Substitutions in a minibinder against a fungal gamma-glutamylcyclotransferase

The target was a gamma-glutamylcyclotransferase from the Agaricales, the order of gilled mushrooms. The site combined an exposed, largely nonpolar loop with an acidic helix and a neighboring strand, and had several arginines around its rim. The starting binder had 75 residues, arranged as two helices joined by a long acidic loop. All structures and outcomes here were computational predictions, and none came from an assay.

Target sequence: MESSSVERSRPMYFAYGSNLWLDQMRRRCPDSVLRGVGILRDWKWIITDRGYANIVPSPGDLVYGLVFDLSKSDEDTLDVYENVPIAYEKEYKAVEFGPLDTKSSSALEEVLIYIDHIRVTENKPKHEYIHRINRGIEDGIKHGVPESYFEKYFRSFIPADSANNAP

Starting binder: QQLSPREQRRLDMRRSEKKSLKRLIARIIRKIRRRINGEPDDDDDYGDGDNDDEFSLEEMIQALIRSLKKLAKFQ

The predicted pose of the binder on its target:
Amino acid sequence: MESSSVERSRPMYFAYGSNLWLDQMRRRCPDSVLRGVGILRDWKWIITDRGYANIVPSPGDLVYGLVFDLSKSDEDTLDVYENVPIAYEKEYKAVEFGPLDTKSSSALEEVLIYIDHIRVTENKPKHEYIHRINRGIEDGIKHGVPESYFEKYFRSFIPADSANNAP
Amino acid sequence: QQLSPREQRRLDMRRSEKKSLKRLIARIIRKIRRRINGEPDDDDDYGDGDNDDEFSLEEMIQALIRSLKKLAKFQ
């Protein structure tokens, strides 16, 4: 019998950028557990003039992400990787969440998202980032993000790499 | 009055957020001090490049101000 006094509600983390690459995510956040796929509606994925991913309000658009449980230690580490609050700020938003092994269950979940409210102008990716995003696209598709999503929103910024090397 | 389990979780979450924000503020202050002193940036040990951007002193000061305003809301 589980006691409710021990269980705490901790928001899951919604990854939309290079942390879609599961090998990177495991290295950064060793306690993390991938739980499913999320959809944030009325937002749009871009590359900013920093050369990294961001999301901006955009009615009618959407952002897919992979959704993880994080330990406290994982979140503290991720805050450093995300250079919070200089580069990104922590936001909590409702996403449509689908767990990995259930196709009929979809629920709104409040999740942690790192968003840059300052750098919102579209530009080209840093060269090194292209590799990491392509690995993340592969992992996203593997876990249920539609390939057409990446074709629509990512490919104008992120050319596909022609090498099929698994990391 | 005793807090419900839901109310206790919210309180614990806010305490954790406050602690995290204090750590982040300390990190910004260190970065600003290093910039003013002409010292190299205090990059983390993780080494994969996501935070290699050079932010202007003004950008860092504005981030500090926003963070201090957030912290004041926990008071």

The binder's first helix lay along target D76, D79, V80, V84 and P85 and reached as far as Y92. Its loop ran past target Y81, R28 and R50, while its second helix met P85, I86 and E89. A script chose each substitution and applied it to the incumbent, the best design up to that point.

Mutant 1. The first substitution was E to N at position 54, a binder loop residue with no steady hold on the target. It was predicted to be neutral, and the starting design remained the incumbent. The asparagine found no partner either. Nearby, binder D50 gained a backbone hydrogen bond to target R50, and binder D48 lost its salt bridge to target R28. The charge at position 54 seemed dispensable.

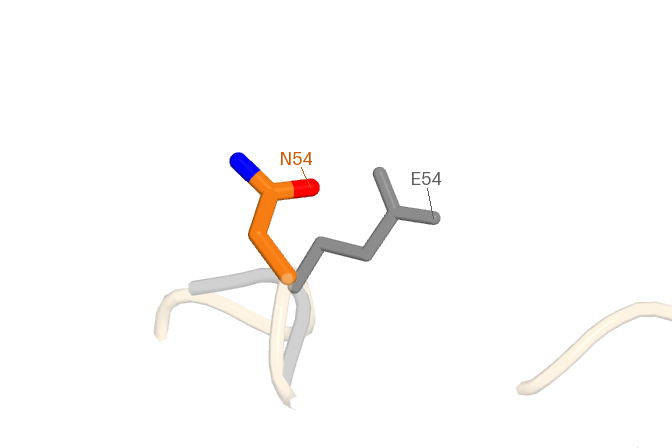
E to N at position 54, with no target residue near enough to draw; close-ups show the old side chain in gray, the new one in orange and target residues in blue. Only one of the repeated predictions is pictured each time, with dashes for its possible hydrogen bonds; the text follows the consensus of the predictions, so the two can differ.

Mutant 2. In the second helix, the substitution was E to K at position 59, where the glutamate only grazed target R119. The modelled interaction got far weaker, and the mutant was dropped. No reliable pose emerged, so there were no new contacts to interpret. Placing a positive charge near an arginine may have been costly, although so faint an original contact could not establish the cause.

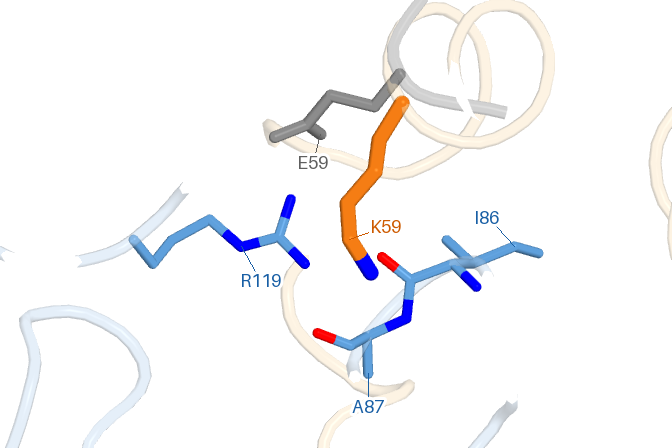
E to K at position 59, laid onto the earlier design's pose, with target I86, A87 and R119.

Mutant 3. Further along that helix came S to K at position 67. The serine had lightly brushed target P85. This mutant was inferior by the score and was set aside. The lysine did rest against P85 and form a salt bridge with target E89, but the pose shifted, and binder M13 and L24 lost their packing against target P11 and V84, respectively. An attractive local ion pair apparently did not pay for the rearrangement.

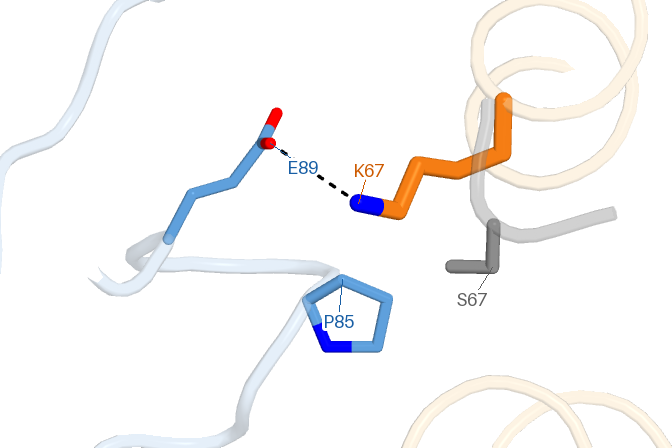
S to K at position 67, with target P85 and E89.

Mutant 4. In the first helix, the substitution was L to A at position 24, where the leucine lay against target D79 and V84. The modelled interaction got stronger, and this mutant became the incumbent. The alanine sat against target P85. Elsewhere, binder N51 gained a hydrogen bond to the backbone of target Y81, and binder K70 paired with target E91. Binder R66 exchanged its hydrogen bond to the P85 backbone for packing against target I118. A small side chain probably let the helix settle more comfortably on the target's loop, while removing a bulky nonpolar group from beside an aspartate.

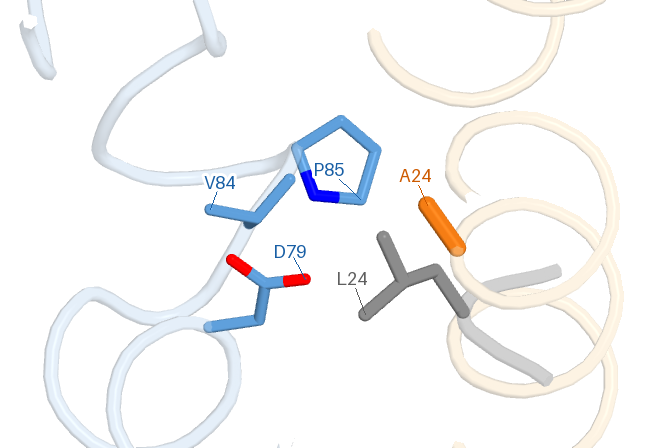
L to A at position 24, with target D79, V84 and P85.

Mutant 5. One helical turn away came S to N at position 20. In the incumbent, this serine was hydrogen bonded to target K90. The substitution was predicted to be deleterious and was not kept. The asparagine made only glancing contact with target E75 and K90, and binder Y46 came away from target T77. Although both side chains were polar, the short hydroxyl probably suited the spacing better than the longer amide.

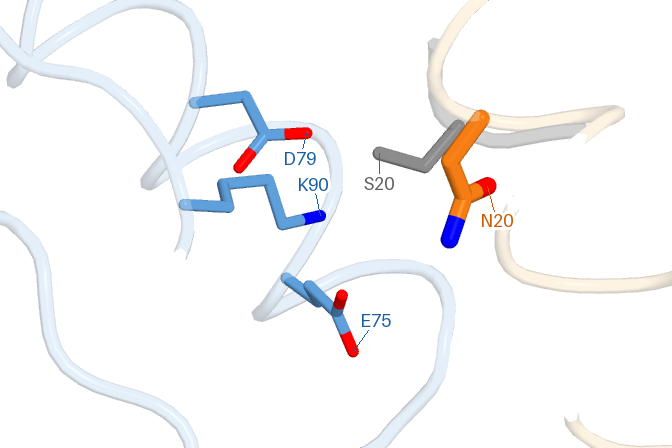
S to N at position 20, with target E75, D79 and K90.

Mutant 6. The next substitution was N to P at position 51. This loop asparagine had hydrogen bonded to target R50 and the Y81 backbone and rested against N83. The score hardly moved, so the incumbent stood. Proline merely skimmed target Y52, while binder D50 lost its salt bridges to target R28 and R132 and binder Y46 left target T77. That these losses cost so little suggested that the loop's polar contacts contributed less than their appearance implied.

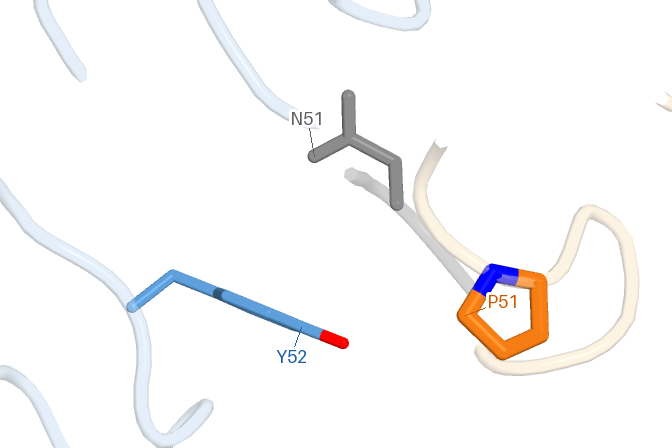
N to P at position 51, with the old binder laid onto the new pose and target Y52 drawn.

Mutant 7. Back in the first helix, the substitution was E to L at position 17, where the glutamate lay against target Y92. The mutant proved superior by the score and took over as incumbent, carrying A24 with it. The leucine packed against both Y92 and K90 of the target. Binder S20 also settled against K90 and binder F55 against target R119, while binder N51 gave up its contacts. The tyrosine ring and the lysine's hydrocarbon stem probably offered a surface better suited to leucine than to a carboxylate.

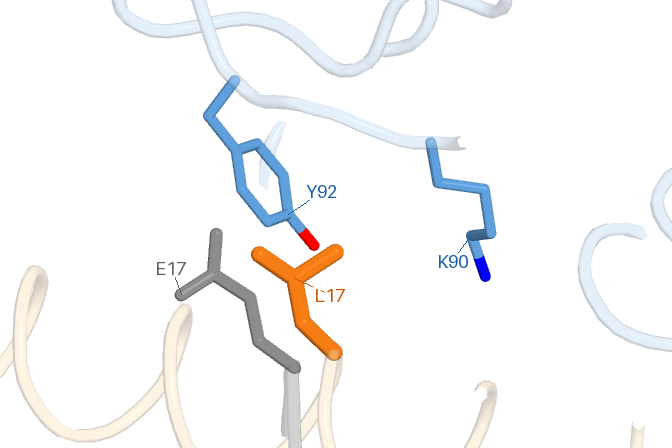
E to L at position 17, with target K90 and Y92.

Mutant 8. In the loop came G to K at position 47, a glycine with no persistent target contact. The modelled interaction got weaker, and the glycine was retained. The lysine also lacked a partner, but the pose moved. Binder R9 now met target P11, Y92 and E110, whereas binder L17 lost K90 and Y92 and binder M13 lost E110. The loop may have needed glycine's flexibility or been disturbed by the added charge; local contacts did not settle the question.

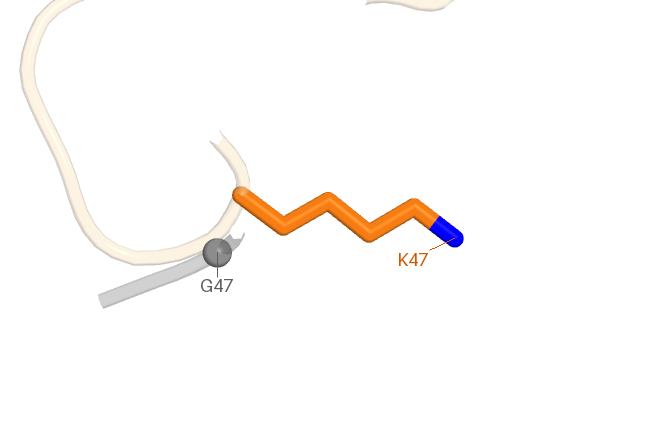
G to K at position 47, with no target residue near enough to draw.

Mutant 9. The next substitution was L to A at position 11, in the first helix, where the leucine had no lasting contact with the target. It was predicted to be deleterious, leaving the incumbent in place. The alanine made no contact either, yet the pose shifted. Binder S16 and K19 picked up polar partners, while L17 and M13 lost the same packing as in the preceding mutant. Why this residue moved the pose was unclear, but new polar contacts again did not appear to replace the packing.

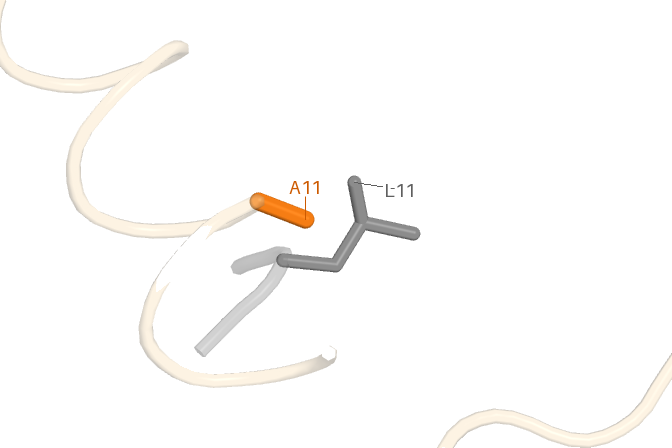
L to A at position 11, with the old binder laid onto the new pose and no target residue near enough to draw.

Mutant 10. In the loop, the substitution was D to G at position 48, whose hydrogen bonds to target R28 and R132 involved the backbone. The predicted effect was neutral, and the aspartate stayed. Glycine only grazed R132, but binder D50 gained a hydrogen bond to target S18, and binder N51 bonded to the backbone of target V80 and Y81. The loop seemed able to trade one polar arrangement for another.

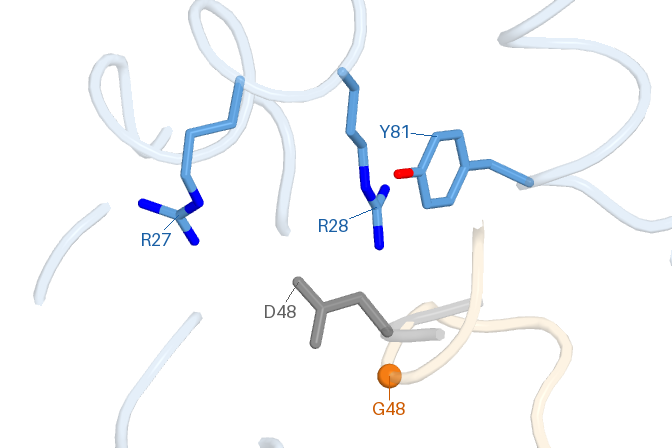
D to G at position 48, with target R27, R28 and Y81.

Mutant 11. Then came D to E at position 45, a loop residue that just reached target V80. The modelled interaction was essentially unchanged, as was the incumbent. The glutamate made no steady contact. Lengthening an acid at the edge of a nonpolar patch apparently offered nothing.

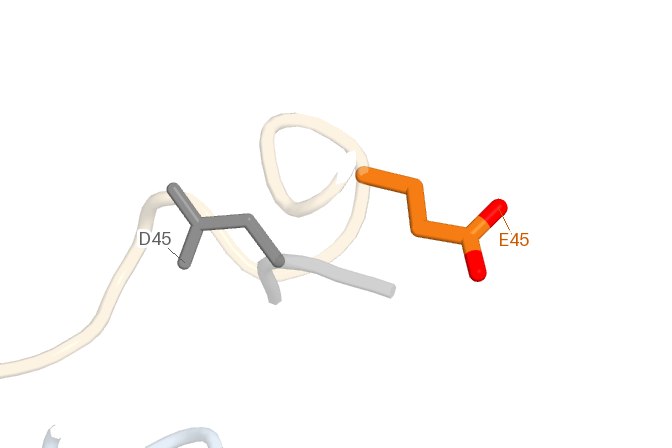
D to E at position 45, with the old binder laid onto the new pose and no target residue near enough to draw.

Mutant 12. Next door, the substitution was D to G at position 44, which also skimmed target V80. By the score this was a tie, and it was not adopted. The glycine had no regular partner, suggesting that neither the faint contact nor this particular charge mattered much.

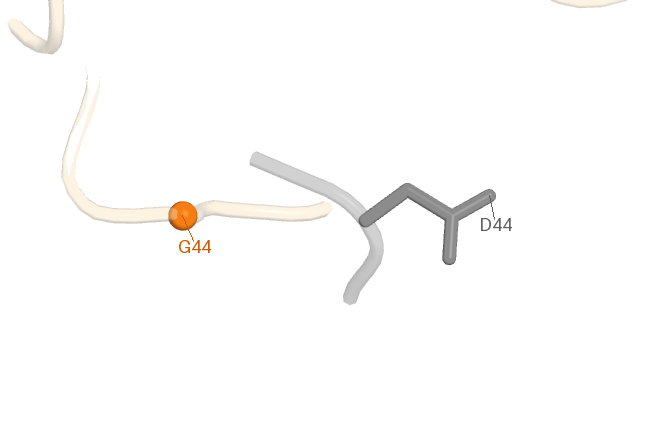
D to G at position 44, with the old binder laid onto the new pose and no target residue near enough to draw.

Mutant 13. In the first helix came R to E at position 27. The arginine had lain against target V80 and hydrogen bonded to the backbone of V84. The mutant was inferior by the score and was discarded. Glutamate held neither contact, and binder Y46, F55 and M60 lost their packing against target Y81, R119 and I86, respectively. Arginine probably supplied both reach and a donor for a backbone carbonyl, whereas the shorter acid could not donate and may have been repelled by target D79.

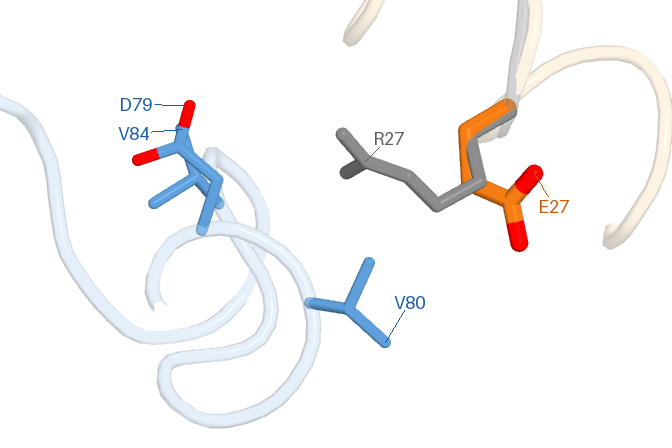
R to E at position 27, with target D79, V80 and V84.

Mutant 14. The next substitution was D to T at position 52, a loop residue in marginal contact with target N83. It was predicted to be neutral, so the incumbent held. The threonine hydrogen bonded to target Y52, and neighboring loop residues gained contacts, including a salt bridge from binder D53 to target K126. However, binder F55 came away from target R119, and the gains and loss may have cancelled.

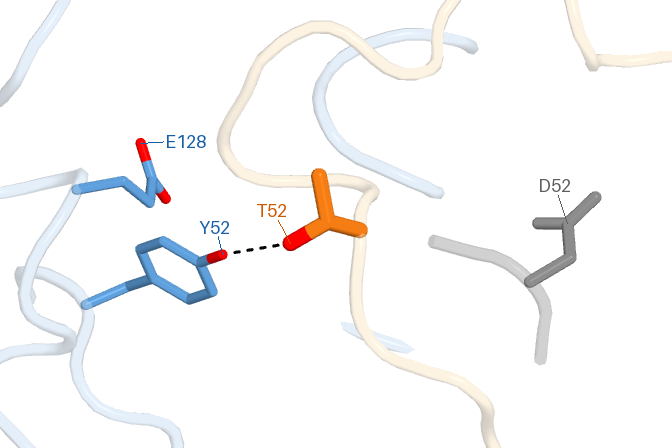
D to T at position 52, with target Y52 and E128.

Mutant 15. The substitution E to N at position 54 returned, now in a binder carrying L17 and A24, where the glutamate brushed target R50. The score stayed about level, and the glutamate was kept. The asparagine had no steady partner, although binder D48, D50 and N51 gained polar contacts. The position thus appeared tolerant of this exchange in both backgrounds.

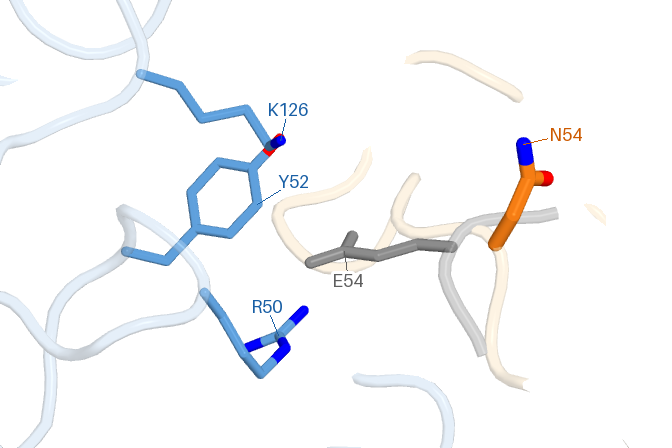
E to N at position 54, with target R50, Y52 and K126.

Mutant 16. Near the start of the first helix came R to E at position 6, which had no stable target contact. The modelled interaction got neither stronger nor weaker, and the incumbent remained. The glutamate likewise stayed clear of the target, though binder F55 lost target R119. This charge reversal was probably tolerated because it lay outside the interface.

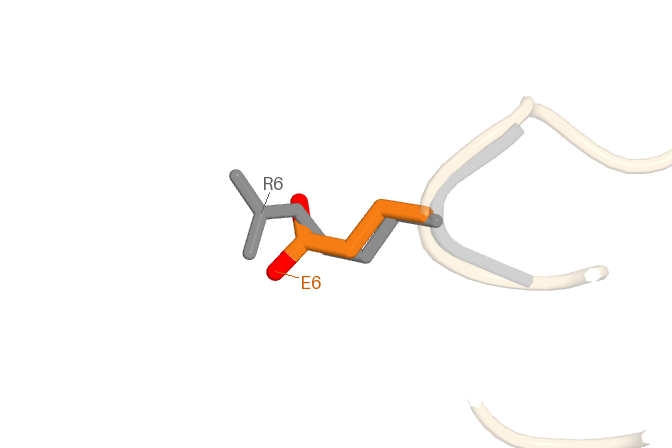
R to E at position 6, with no target residue near enough to draw.

Mutant 17. In the second helix, the substitution was R to F at position 66. The arginine formed a salt bridge with target E89 and lay against I118, though it also sat near the like charge of R119. The change was predicted to be deleterious and was rejected. Phenylalanine merely rested against E89, and binder F55 lost target R119. Binder D53 gained salt bridges to target R50 and K126, but these apparently could not compensate for replacing E89's charged partner with a nonpolar ring.

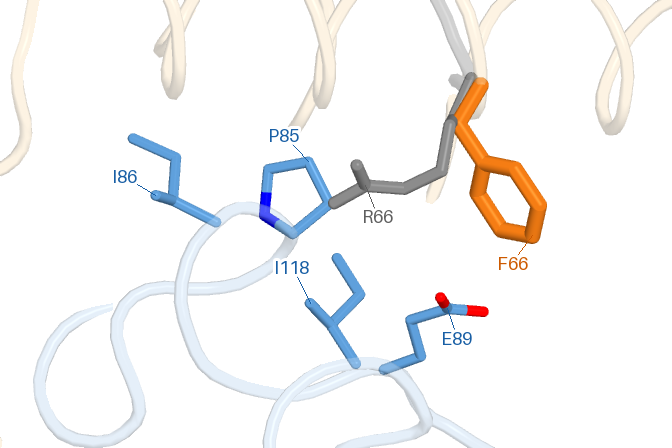
R to F at position 66, with target P85, I86, E89 and I118.

Mutant 18. In the loop came G to F at position 49, where the glycine lightly touched target R28 and Y81. The mutant was comparable by the score and was not carried forward. The phenylalanine only grazed target R28 and R132. Binder D50, N51 and D52 gained hydrogen bonds, while binder F55 lost target R119. The ring seemed to find room but no pocket to fill.

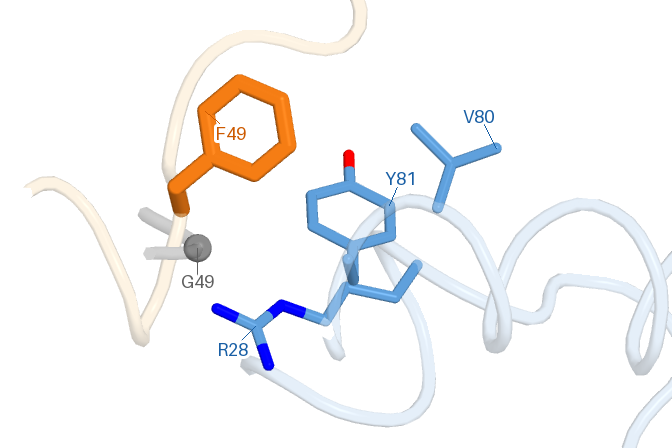
G to F at position 49, with target R28, V80 and Y81.

The best design overall was mutant 7, which combined L to A at position 24 with E to L at position 17. It was far superior to the starting design by the score, and its interface was predicted with confidence.

Final binder: QQLSPREQRRLDMRRSLKKSLKRAIARIIRKIRRRINGEPDDDDDYGDGDNDDEFSLEEMIQALIRSLKKLAKFQ

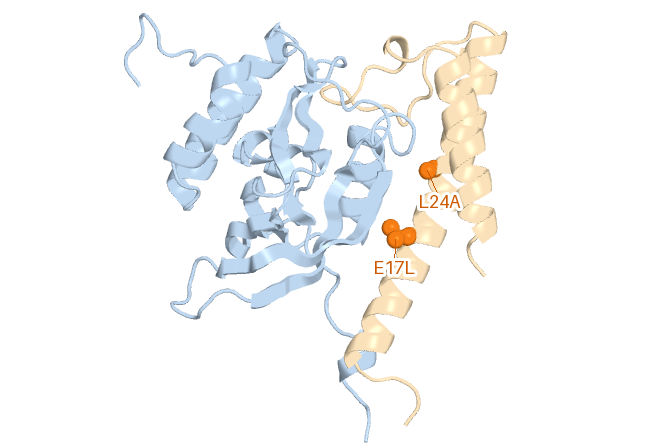
The final complex, with the target in pale blue, the binder in pale orange and the side chains that differ from the start as orange spheres.

For this target, the predictions favored a closely fitted first helix. That meant a nonpolar leucine at binder position 17 against target K90 and Y92, a small hydroxyl at 20 for D79 and K90, a small alanine at 24 over V84 and P85, and an arginine at 27 for V80 and the V84 backbone. On the second helix, they favored arginine at 66 opposite target E89.

Other contacts in the final model were never tested by substitution. Binder M13 met target P11, Y92 and E110, binder Y46 covered T77, V80 and Y81, and binder I28, F55, M60 and A63 gathered around I86. Binder R23 and K70 paired with target D76 and E89, respectively.

The predictions argued against lysine at binder positions 47, 67 and especially 59, and against asparagine at 20, glutamate at 27 and phenylalanine at 66. They also favored keeping leucine at 11, despite its lack of target contact. Most substitutions in the acidic loop made little difference, so the models favored preserving the fit of the helices over collecting more polar contacts along that loop.